# A nanobody against holo-[acyl-carrier-protein] synthase

The target is holo-[acyl-carrier-protein] synthase from Fretibacterium: MIAGIGIDLCRVSRMQRAVGSLRFVERVFRAEEIAYAESKGNERARAASYASAFAAREAFCKASGVPLARVALASGFCLLRKGGVPEIKLSPEIEALFLPGLPRRLWVSLTHDGDYAAAVVVIERL

The starting binder is a nanobody: QVQLQESGGGLVQAGGSLRLSCAASGSSSVIARMGWYRQAPGKQREFVAISIVTRTRYAGSVKGRFTISRDNAKNTVYLQMNSLEPEDTAVYYCNVERGLEKYWGQGTQVTVSA

A model of the two together, with the target as the first chain:
């Protein structure tokens, strides 16, 4: 049963500017996200990776109803790339906010083209 | 289950140098965010330096004197402390983040005598 769906676009050029601030990167992104983005061979590809991770956060917030501030400031969201396959990991605090005590599954898909990164998140109640 | 072991603290005269080490065990992957904090007697723990992949940031009071570095093969972070002052006297704590978890070491004492 689909319990929520969210989609978001993130402008790569704006993210490129934002990630110039180490404090912004430290507050918003988890170490694995930073390692993945920084592994890219050029500044545009790095920014697209960050933009994808940010779009995934926004898409999750739209799908779940959890405010972005809780996700970003609580450090409770990490977009993992196992073998290039995206997967969302959530802290127990964030999990409790939208489906407390219910089994669920999160699905995420990412793409980028031109100056935009896109993410779609689907929440499945099991 | 990441375990942290700090070492390299001790007593040094003002103007001297020390190198701190923090080895992280219990992780098979590289830990991308590693840092140092310190706590002087009667004060709150304060930020010293952080290494996030290739980026570094320092507290203003230590910039130019301290250098953070890392060895990713050993999951070890270092703090080279030069031109030490008595005000640098504190317990120095290693901090790492892995996934959504934060880990702290038990600390190593650095004492700088006049």
């Amino acid at each position: 049963m689909i319990a929520g769906i969210g989609i978001d676009l993130c402008r790569v050029s704006r993210m490129q500017r934002a990630v110039g601030s180490l404090r912004f990167v430290e507050r918003v992104f988890r170490a694995e996200e930073i390692a993945y983005a920084e592994s890219k061979g050029n500044e545009r590809a790095r920014a697209a990776s960050y933009a994808s991770a940010f779009a995934a956060r926004e898409a999750f917030c739209k799908a779940s109803g959890v405010p972005l501030a809780r996700v970003a400031l609580a450090s409770g969201f990490c977009l993992l790339r196992k073998g290039g396959v995206p997967e969302i990991k959530l802290s127990p605090e964030i999990e409790a906010l939208f489906l407390p005590g219910l089994p669920r599954r999160l699905w995420v898909s990412l793409t980028h083209d031109g100056d935009y990164a896109a993410a779609v998140v689907v929440i499945e109640r099991l | 289950q990441v375990q942290l072991q700090e070492s390299g603290g001790g007593l040094v005269q003002a103007g001297g140098s020390l190198r701190l080490s923090c080895a992280a065990s219990g992780s098979s992957s590289v830990i991308a965010r590693m840092g140092w904090y310190r706590q002087a007697p009667g004060k709150q723990r304060e930020f010293v330096a952080i290494s996030i992949v290739t980026r570094t940031r320092y507290a203003g009071s230590v910039k130019g004197r301290f250098t953070i570095s890392r060895d990713n093969a050993k999951n070890t972070v270092y703090l080279q402390m030069n031109s030490l002052e008595p005000e640098d006297t504190a317990v120095y704590y290693c901090n790492v983040e892995r996934g959504l978890e934060k880990y702290w070491g038990q600390g190593t004492q650095v004492t700088v005598s006049a």

The site spans the target's helices and loops from Val19 to Glu38, plus strand and loop residues at 75–78 and 89–91. All three of the nanobody's binding loops, CDR1, CDR2 and CDR3, meet it. Numbering is sequential, with no antibody scheme applied.

All structures here are computer models, and every binding effect is predicted from them, not measured. Each mutation is made in the binder, and each mutant is compared with the baseline, the best design up to that point.

## CDR2 and the tip of CDR3

True or false: changing valine 53 to isoleucine and arginine 57 to tryptophan would cost the binder some predicted binding? Val53 rests on the target's Ile34, Ala35 and Glu38. Arg57 lies against target Leu22 and Arg23 and forms a salt bridge with Glu26.

Prediction: True, binding is lost. The mutant has no reliable modelled placement. Tryptophan cannot keep the salt bridge and isoleucine adds bulk, but either could be responsible.

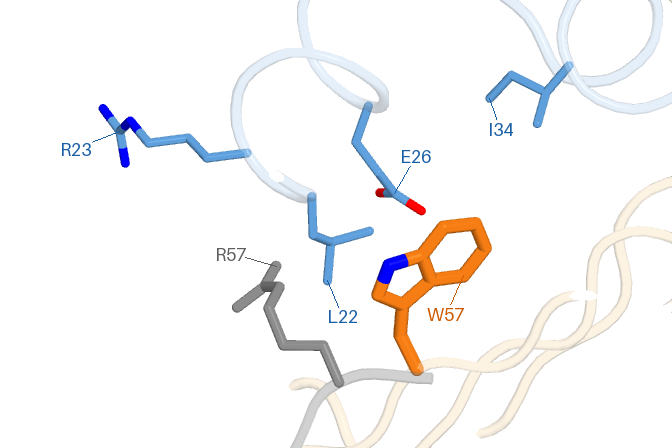
Arginine 57 to tryptophan near target Leu22, Arg23, Glu26 and Ile34, with the old side chain gray, the new one orange and target residues blue. Only one of the repeated predictions is pictured each time, with dashes for its possible hydrogen bonds; the discussion ignores those that don't recur across predictions.

Is the binder improved by arginine 55 to isoleucine with leucine 100 to aspartate? Arg55 hydrogen-bonds to the target's Val19 backbone, touches Leu22 and pairs with Glu38. Leu100 nestles among target Arg30, Gly76, Phe77, Cys78, Lys89, Leu90 and Ser91.

Prediction: It appears not; binding worsens, and the modelled docking is uncertain. One mutation removes polar bonds and the other puts a charge in place of a hydrophobic group, so both are suspects.

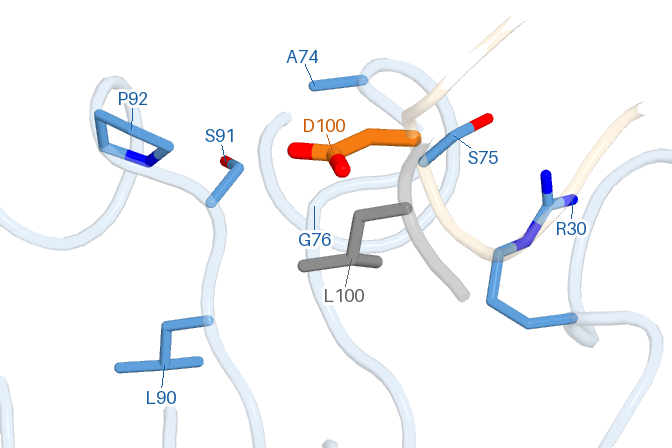
Leucine 100 to aspartate, overlaid on the earlier pose, near target Arg30, Gly76, Leu90 and Ser91.

Does valine 53 to threonine sacrifice predicted binding strength? Valine sits against the target's Ile34, Ala35 and Glu38.

Prediction: No, strength is about the same, and the baseline stays. Threonine keeps the contacts with Ile34 and Ala35 but not Glu38. Its valine-like shape probably explains the small effect.

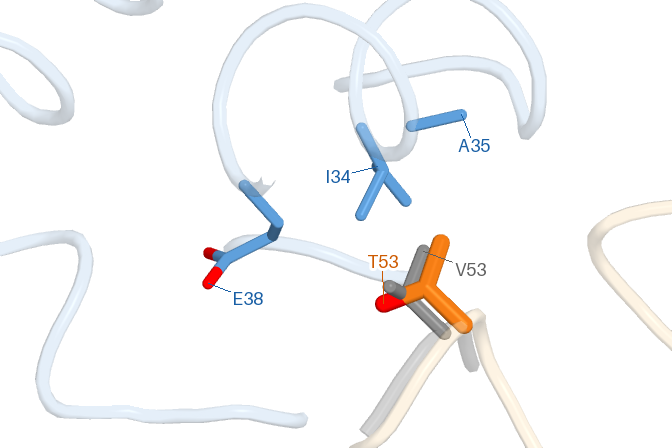
Valine 53 to threonine beside target Ile34, Ala35 and Glu38.

Does leucine 100 to aspartate alone improve predicted binding? Leucine occupies the pocket between the target's Arg30, Phe77 and Leu90.

Prediction: No, it makes binding far worse, and no dependable pose emerges. Despite the target's nearby Arg30 and Lys89, burying a carboxylate here probably costs too much in lost hydration and packing.

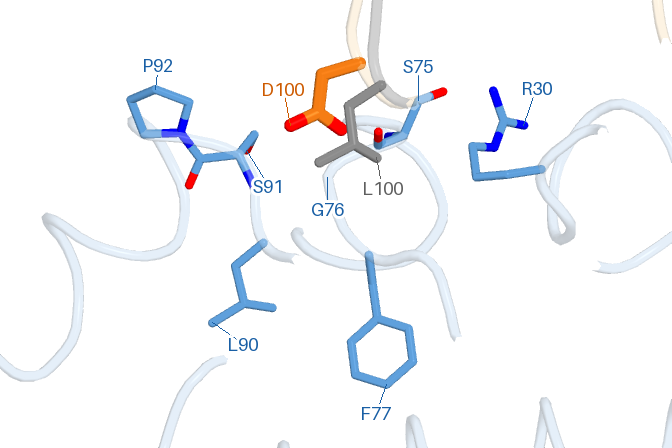
Leucine 100 to aspartate, overlaid on the earlier pose, among target Arg30, Phe77, Leu90 and Ser91.

## Around the target's Glu26 and Arg30

Would arginine 33 to lysine change the predicted binding? Arg33, in CDR1, hydrogen-bonds to the target's Glu26 backbone and sits near the like charge of Arg30.

Prediction: Yes, the mutant binds more strongly and becomes the baseline. Lys33 bonds to the backbones of both Glu26 and Phe29 and packs against Glu26, Ala31 and Ile34. The binder's Glu97 also gains a backbone bond to target Ala31. Arg30 is still close, so the gain probably comes from the slimmer side chain's fit.

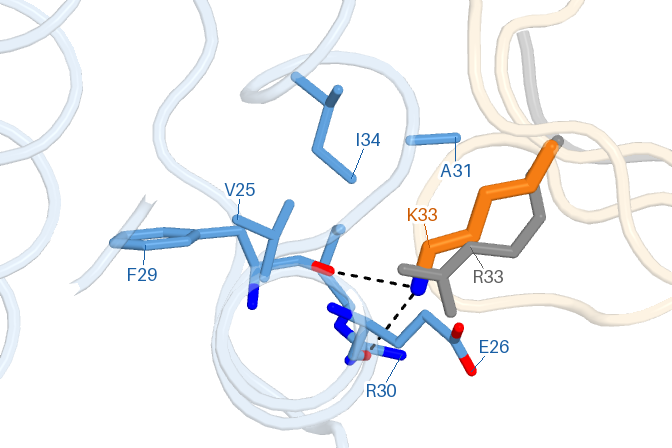
Arginine 33 to lysine among target Glu26, Phe29, Arg30, Ala31 and Ile34.

True or false: glutamate 97 to glutamine would cost some predicted binding? Glu97, in CDR3, forms a salt bridge with the target's Arg30 and bonds to the Ala31 backbone.

Prediction: True, much binding is lost, and the mutant cannot be placed reliably. Glutamine has nearly the same shape, which suggests that the negative charge is what counts.

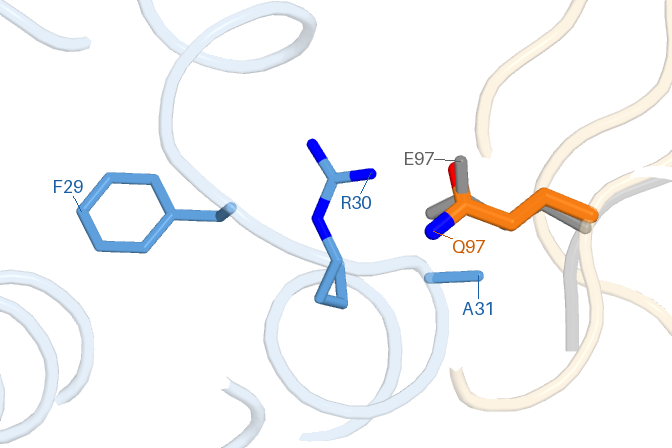
Glutamate 97 to glutamine near target Phe29, Arg30 and Ala31.

Is the binder improved by arginine 57 to tyrosine with leucine 100 to isoleucine? Arg57 touches the target's Arg23 and pairs with Glu26, while Leu100 fills the pocket by Phe77 and Leu90.

Prediction: It appears not; binding worsens greatly, with no trustworthy pose. The missing positive charge, isoleucine's different branching or both could be the cause.

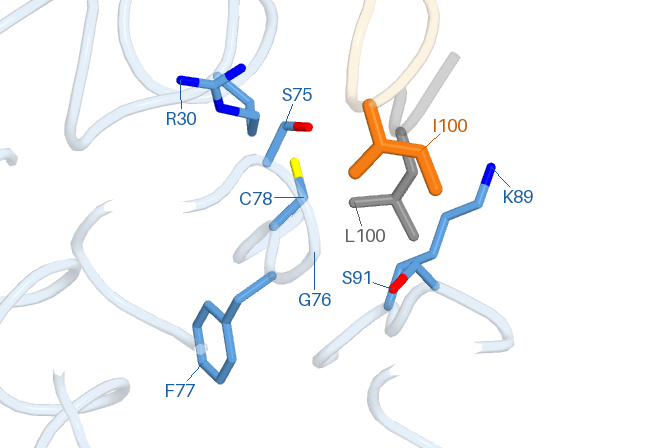
Leucine 100 to isoleucine among target Arg30, Phe77, Cys78 and Lys89.

## The Ile34 helix and its surroundings

Does valine 53 to glycine sacrifice predicted binding strength? In this baseline, valine contacts the target's Ile34 and Glu38.

Prediction: No, strength improves greatly, and this mutant is the new baseline. Gly53 only grazes Ile34 and the binder's Arg55 loses its bridge to Glu38, while the binder's Ala32 gains contact with Ile34. The contacts hardly explain so large a gain, but removing the side chain may let the loops settle against the helix.

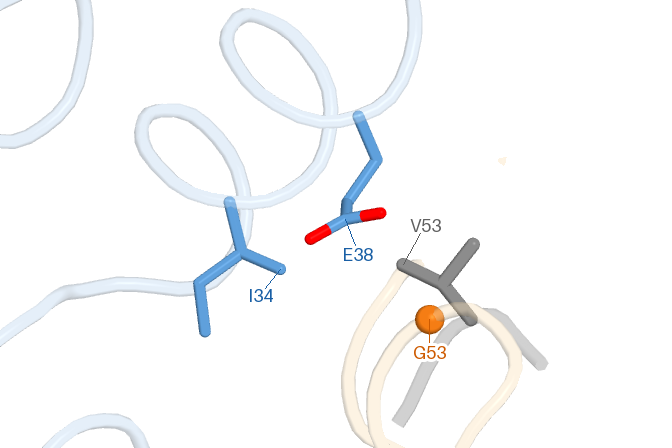
Valine 53 to glycine beside target Ile34 and Glu38.

Does lysine 33 to asparagine with glutamate 97 to glutamine improve predicted binding? Lys33 bonds to the target's Glu26 and Phe29 backbones, and Glu97 to Arg30 and the Ala31 backbone.

Prediction: No, it makes binding far worse. Asn33 merely touches Ala31 and Gln97 merely touches Arg30, with all those bonds gone. Gln97 was damaging alone, so asparagine's share is unknown.

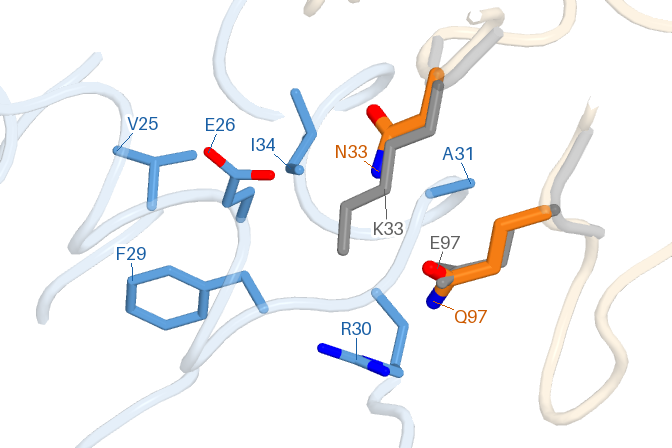
Lysine 33 to asparagine and glutamate 97 to glutamine near target Glu26, Phe29, Arg30 and Ala31.

Would arginine 55 to methionine leave the predicted binding any different? Arg55 bonds to the target's Val19 backbone and lies on Leu22.

Prediction: Yes, it is much weaker. Met55 rests on Glu38 instead. The binder's Ala32 leaves Ile34 and Ala35, and Lys33 loses its bond to Glu26. Methionine cannot donate a side-chain hydrogen bond, and losing that tether probably shifts the binder.

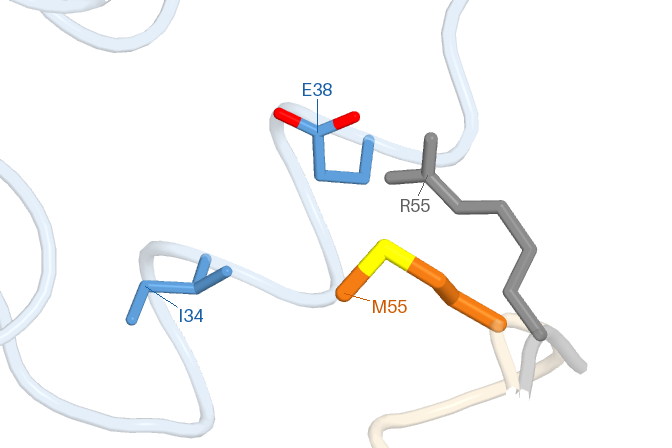
Arginine 55 to methionine near target Ile34 and Glu38, with the old binder overlaid on the new pose.

True or false: alanine 32 to phenylalanine would cost some predicted binding? The binder's Ala32 tucks against target Ala31, Ile34 and Ala35.

Prediction: True, the loss is large. Phe32 touches only Ala35, and neighbouring Lys33 loses both backbone bonds. The ring probably props CDR1 away from the helix.

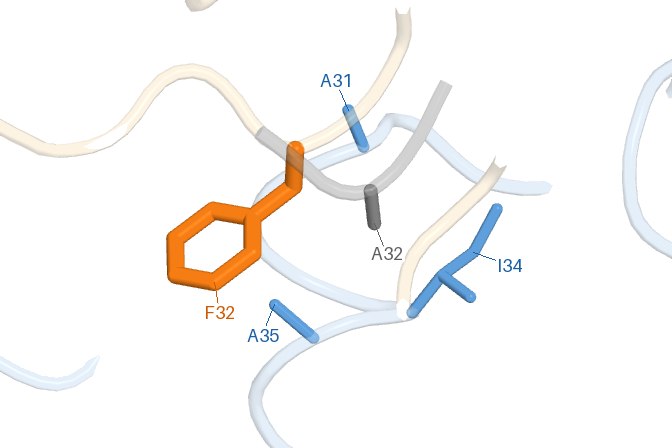
Alanine 32 to phenylalanine against target Ala31, Ile34 and Ala35.

## The Leu90 pocket and the CDR1 face

Is the binder improved by leucine 100 to tryptophan? Leucine contacts the target's Arg30, Gly76, Phe77, Lys89, Leu90 and Ser91.

Prediction: It appears not; binding is far worse. Trp100 extends to Ser75 and Pro92 and bonds to the Leu90 backbone. However, the binder's Ala32 slips off Ile34 and Ala35, and Lys33 loses its Glu26 bond. Accommodating the large ring seems to unseat CDR1.

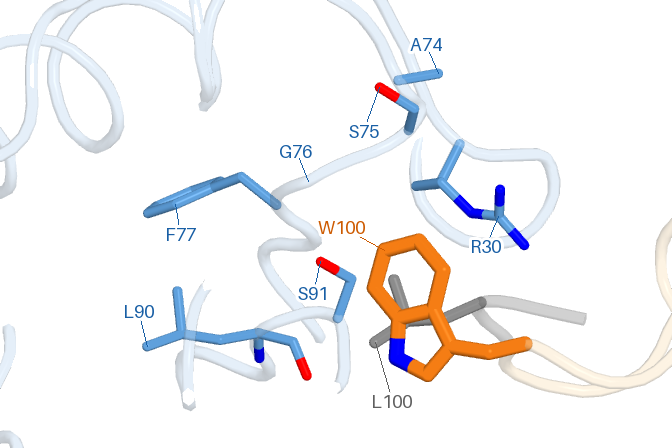
Leucine 100 to tryptophan among target Arg30, Ser75, Phe77, Leu90 and Ser91.

Does alanine 32 to valine sacrifice predicted binding strength? Alanine's methyl group meets the target's Ala31, Ile34 and Ala35.

Prediction: Yes, a great deal. Val32 keeps Ile34 and Ala35, but the binder's Lys33 loses its Phe29 bond and its packing on Ala31 and Ile34. Even modest extra bulk appears to displace the lysine.

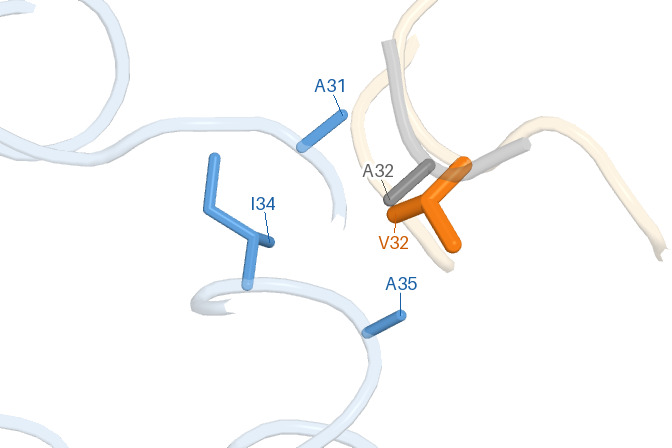
Alanine 32 to valine against target Ala31, Ile34 and Ala35.

Does alanine 32 to glycine with isoleucine 52 to tyrosine improve predicted binding? Ala32 sits on the target's Ala31, Ile34 and Ala35, and Ile52 on Leu22, Glu26 and Ile34.

Prediction: No, it makes binding far worse and leaves the pose uncertain. Glycine may give up useful packing and tyrosine may crowd the helices, but their effects cannot be separated.

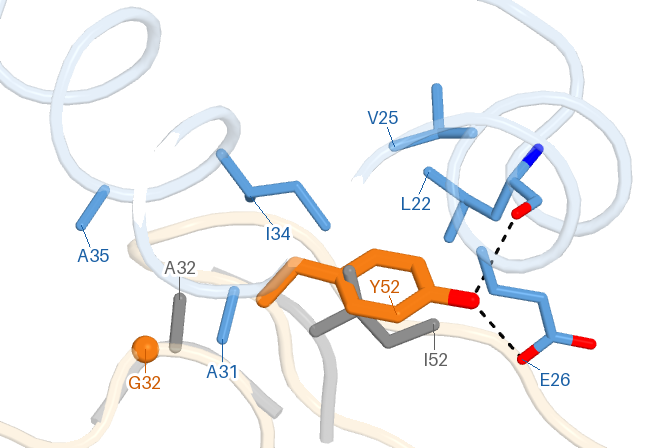
Isoleucine 52 to tyrosine and alanine 32 to glycine near target Leu22, Glu26, Ala31, Ile34 and Ala35.

## Beside the target's Leu22, Glu32 and Glu38

Would threonine 56 to glycine with arginine 57 to threonine alter the predicted binding? Thr56 skims the target's Leu22, while Arg57 touches Arg23 and pairs with Glu26.

Prediction: Yes, it is much weaker. Gly56 still skims Leu22, and Thr57 packs there with no bridge to Glu26. That lost bridge is a likely cause, though glycine may also loosen the backbone.

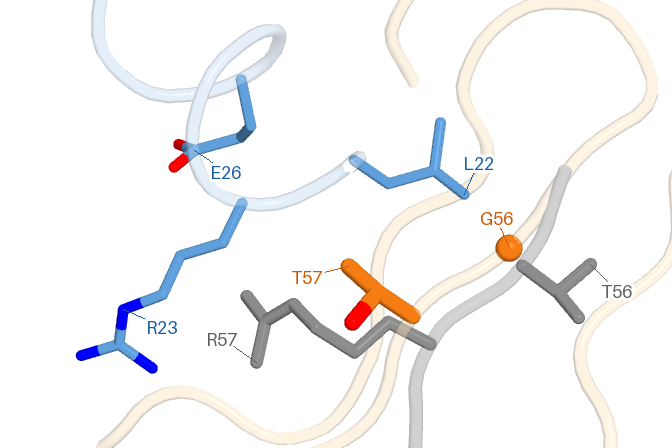
Arginine 57 to threonine and threonine 56 to glycine near target Leu22, Arg23 and Glu26.

True or false: arginine 98 to tryptophan would cost some predicted binding? Arg98 only brushes the target's Glu32.

Prediction: False; binding is roughly retained, and the baseline stays. Trp98 lies against Glu32, while the binder's Glu97 loses its bond to Ala31. The changes may offset each other, or this position may matter little.

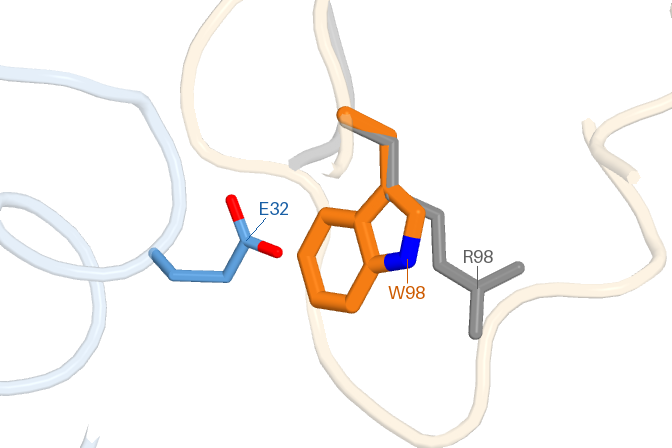
Arginine 98 to tryptophan beside target Glu32.

Is the binder improved by glycine 53 to aspartate? Glycine makes only glancing contact with the target's Ile34.

Prediction: It appears not; binding worsens sharply. Asp53 presses against Glu38, and the binder's Ala32 loses Ile34 and Ala35. Restored bulk and a negative charge beside the glutamate probably both hurt.

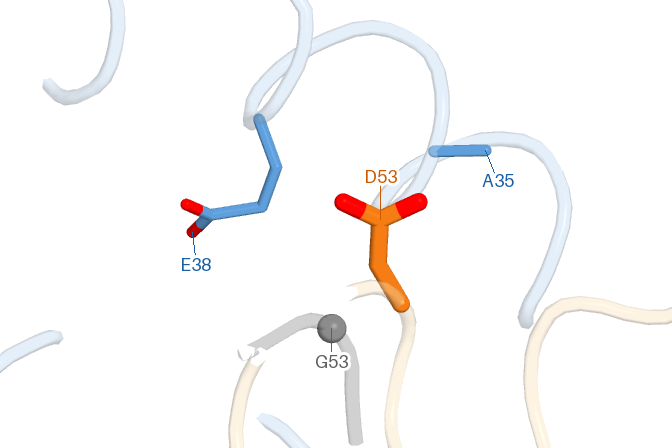
Glycine 53 to aspartate near target Ala35 and Glu38.

Does threonine 54 to serine with glycine 99 to aspartate sacrifice predicted binding strength? Thr54 hardly touches the target's Glu38, and Gly99 bonds through its backbone to target Glu32.

Prediction: No, strength improves, and both mutations enter the baseline. Ser54 stays marginal. Asp99 keeps the backbone bond and adds a salt bridge to target Lys89, despite the like charge of Glu32 nearby. That bridge is the plausible reason, although neither mutation is tested alone.

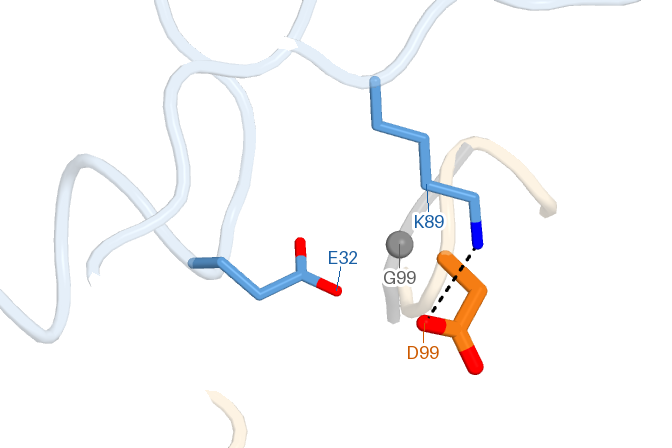
Glycine 99 to aspartate near target Glu32 and Lys89.

Does isoleucine 52 to valine improve predicted binding? Ile52 packs against the target's Leu22, Glu26 and Ile34.

Prediction: No, it is roughly neutral, so Ile52 stays. Valine reaches the same residues, suggesting that either branched hydrophobic side chain suffices.

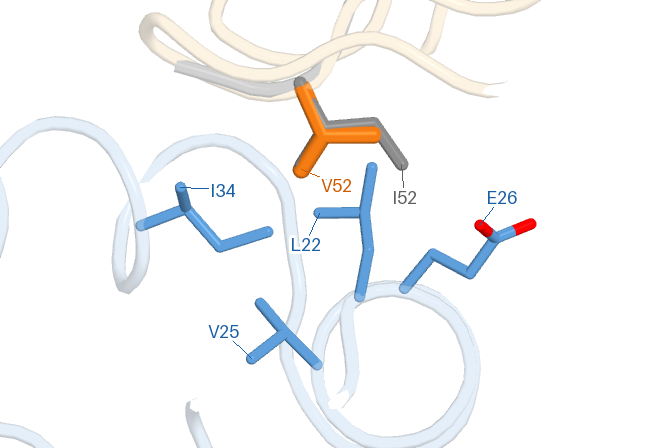
Isoleucine 52 to valine among target Leu22, Val25, Glu26 and Ile34.

## The interface as a whole

The best design carries arginine 33 to lysine, valine 53 to glycine, threonine 54 to serine and glycine 99 to aspartate. It is predicted to bind far better than the starting nanobody, with a confidently modelled interface.

Its sequence is: QVQLQESGGGLVQAGGSLRLSCAASGSSSVIAKMGWYRQAPGKQREFVAISIGSRTRYAGSVKGRFTISRDNAKNTVYLQMNSLEPEDTAVYYCNVERDLEKYWGQGTQVTVSA

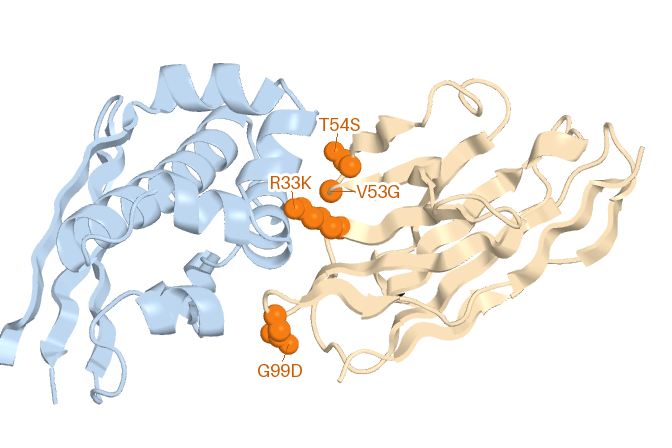
The final complex, with the target pale blue, the binder pale orange and side chains that differ from the start as orange spheres.

In CDR1, the predictions favor a small alanine at 32 against the target's Ile34 helix, and lysine at 33 to reach the Glu26 and Phe29 backbones.

In CDR2, they favor isoleucine or valine at 52, glycine at 53, and arginine at 55 to bond to the target's backbone at Val19 and Gly20. Arginine at 57, paired with target Glu26, also looks worth keeping, though it is only ever replaced alongside another mutation.

In CDR3, they favor glutamate at 97 for the target's Arg30, leucine at 100 for the pocket by Leu90, and probably aspartate at 99 for Lys89. Position 98 accepts arginine or tryptophan.

The predictions disfavor extra bulk at binder position 32, aspartate at 53, methionine at 55, neutralizing 97, and aspartate or tryptophan at 100. A new local contact is a poor trade when it pulls Ala32 and Lys33 off the target.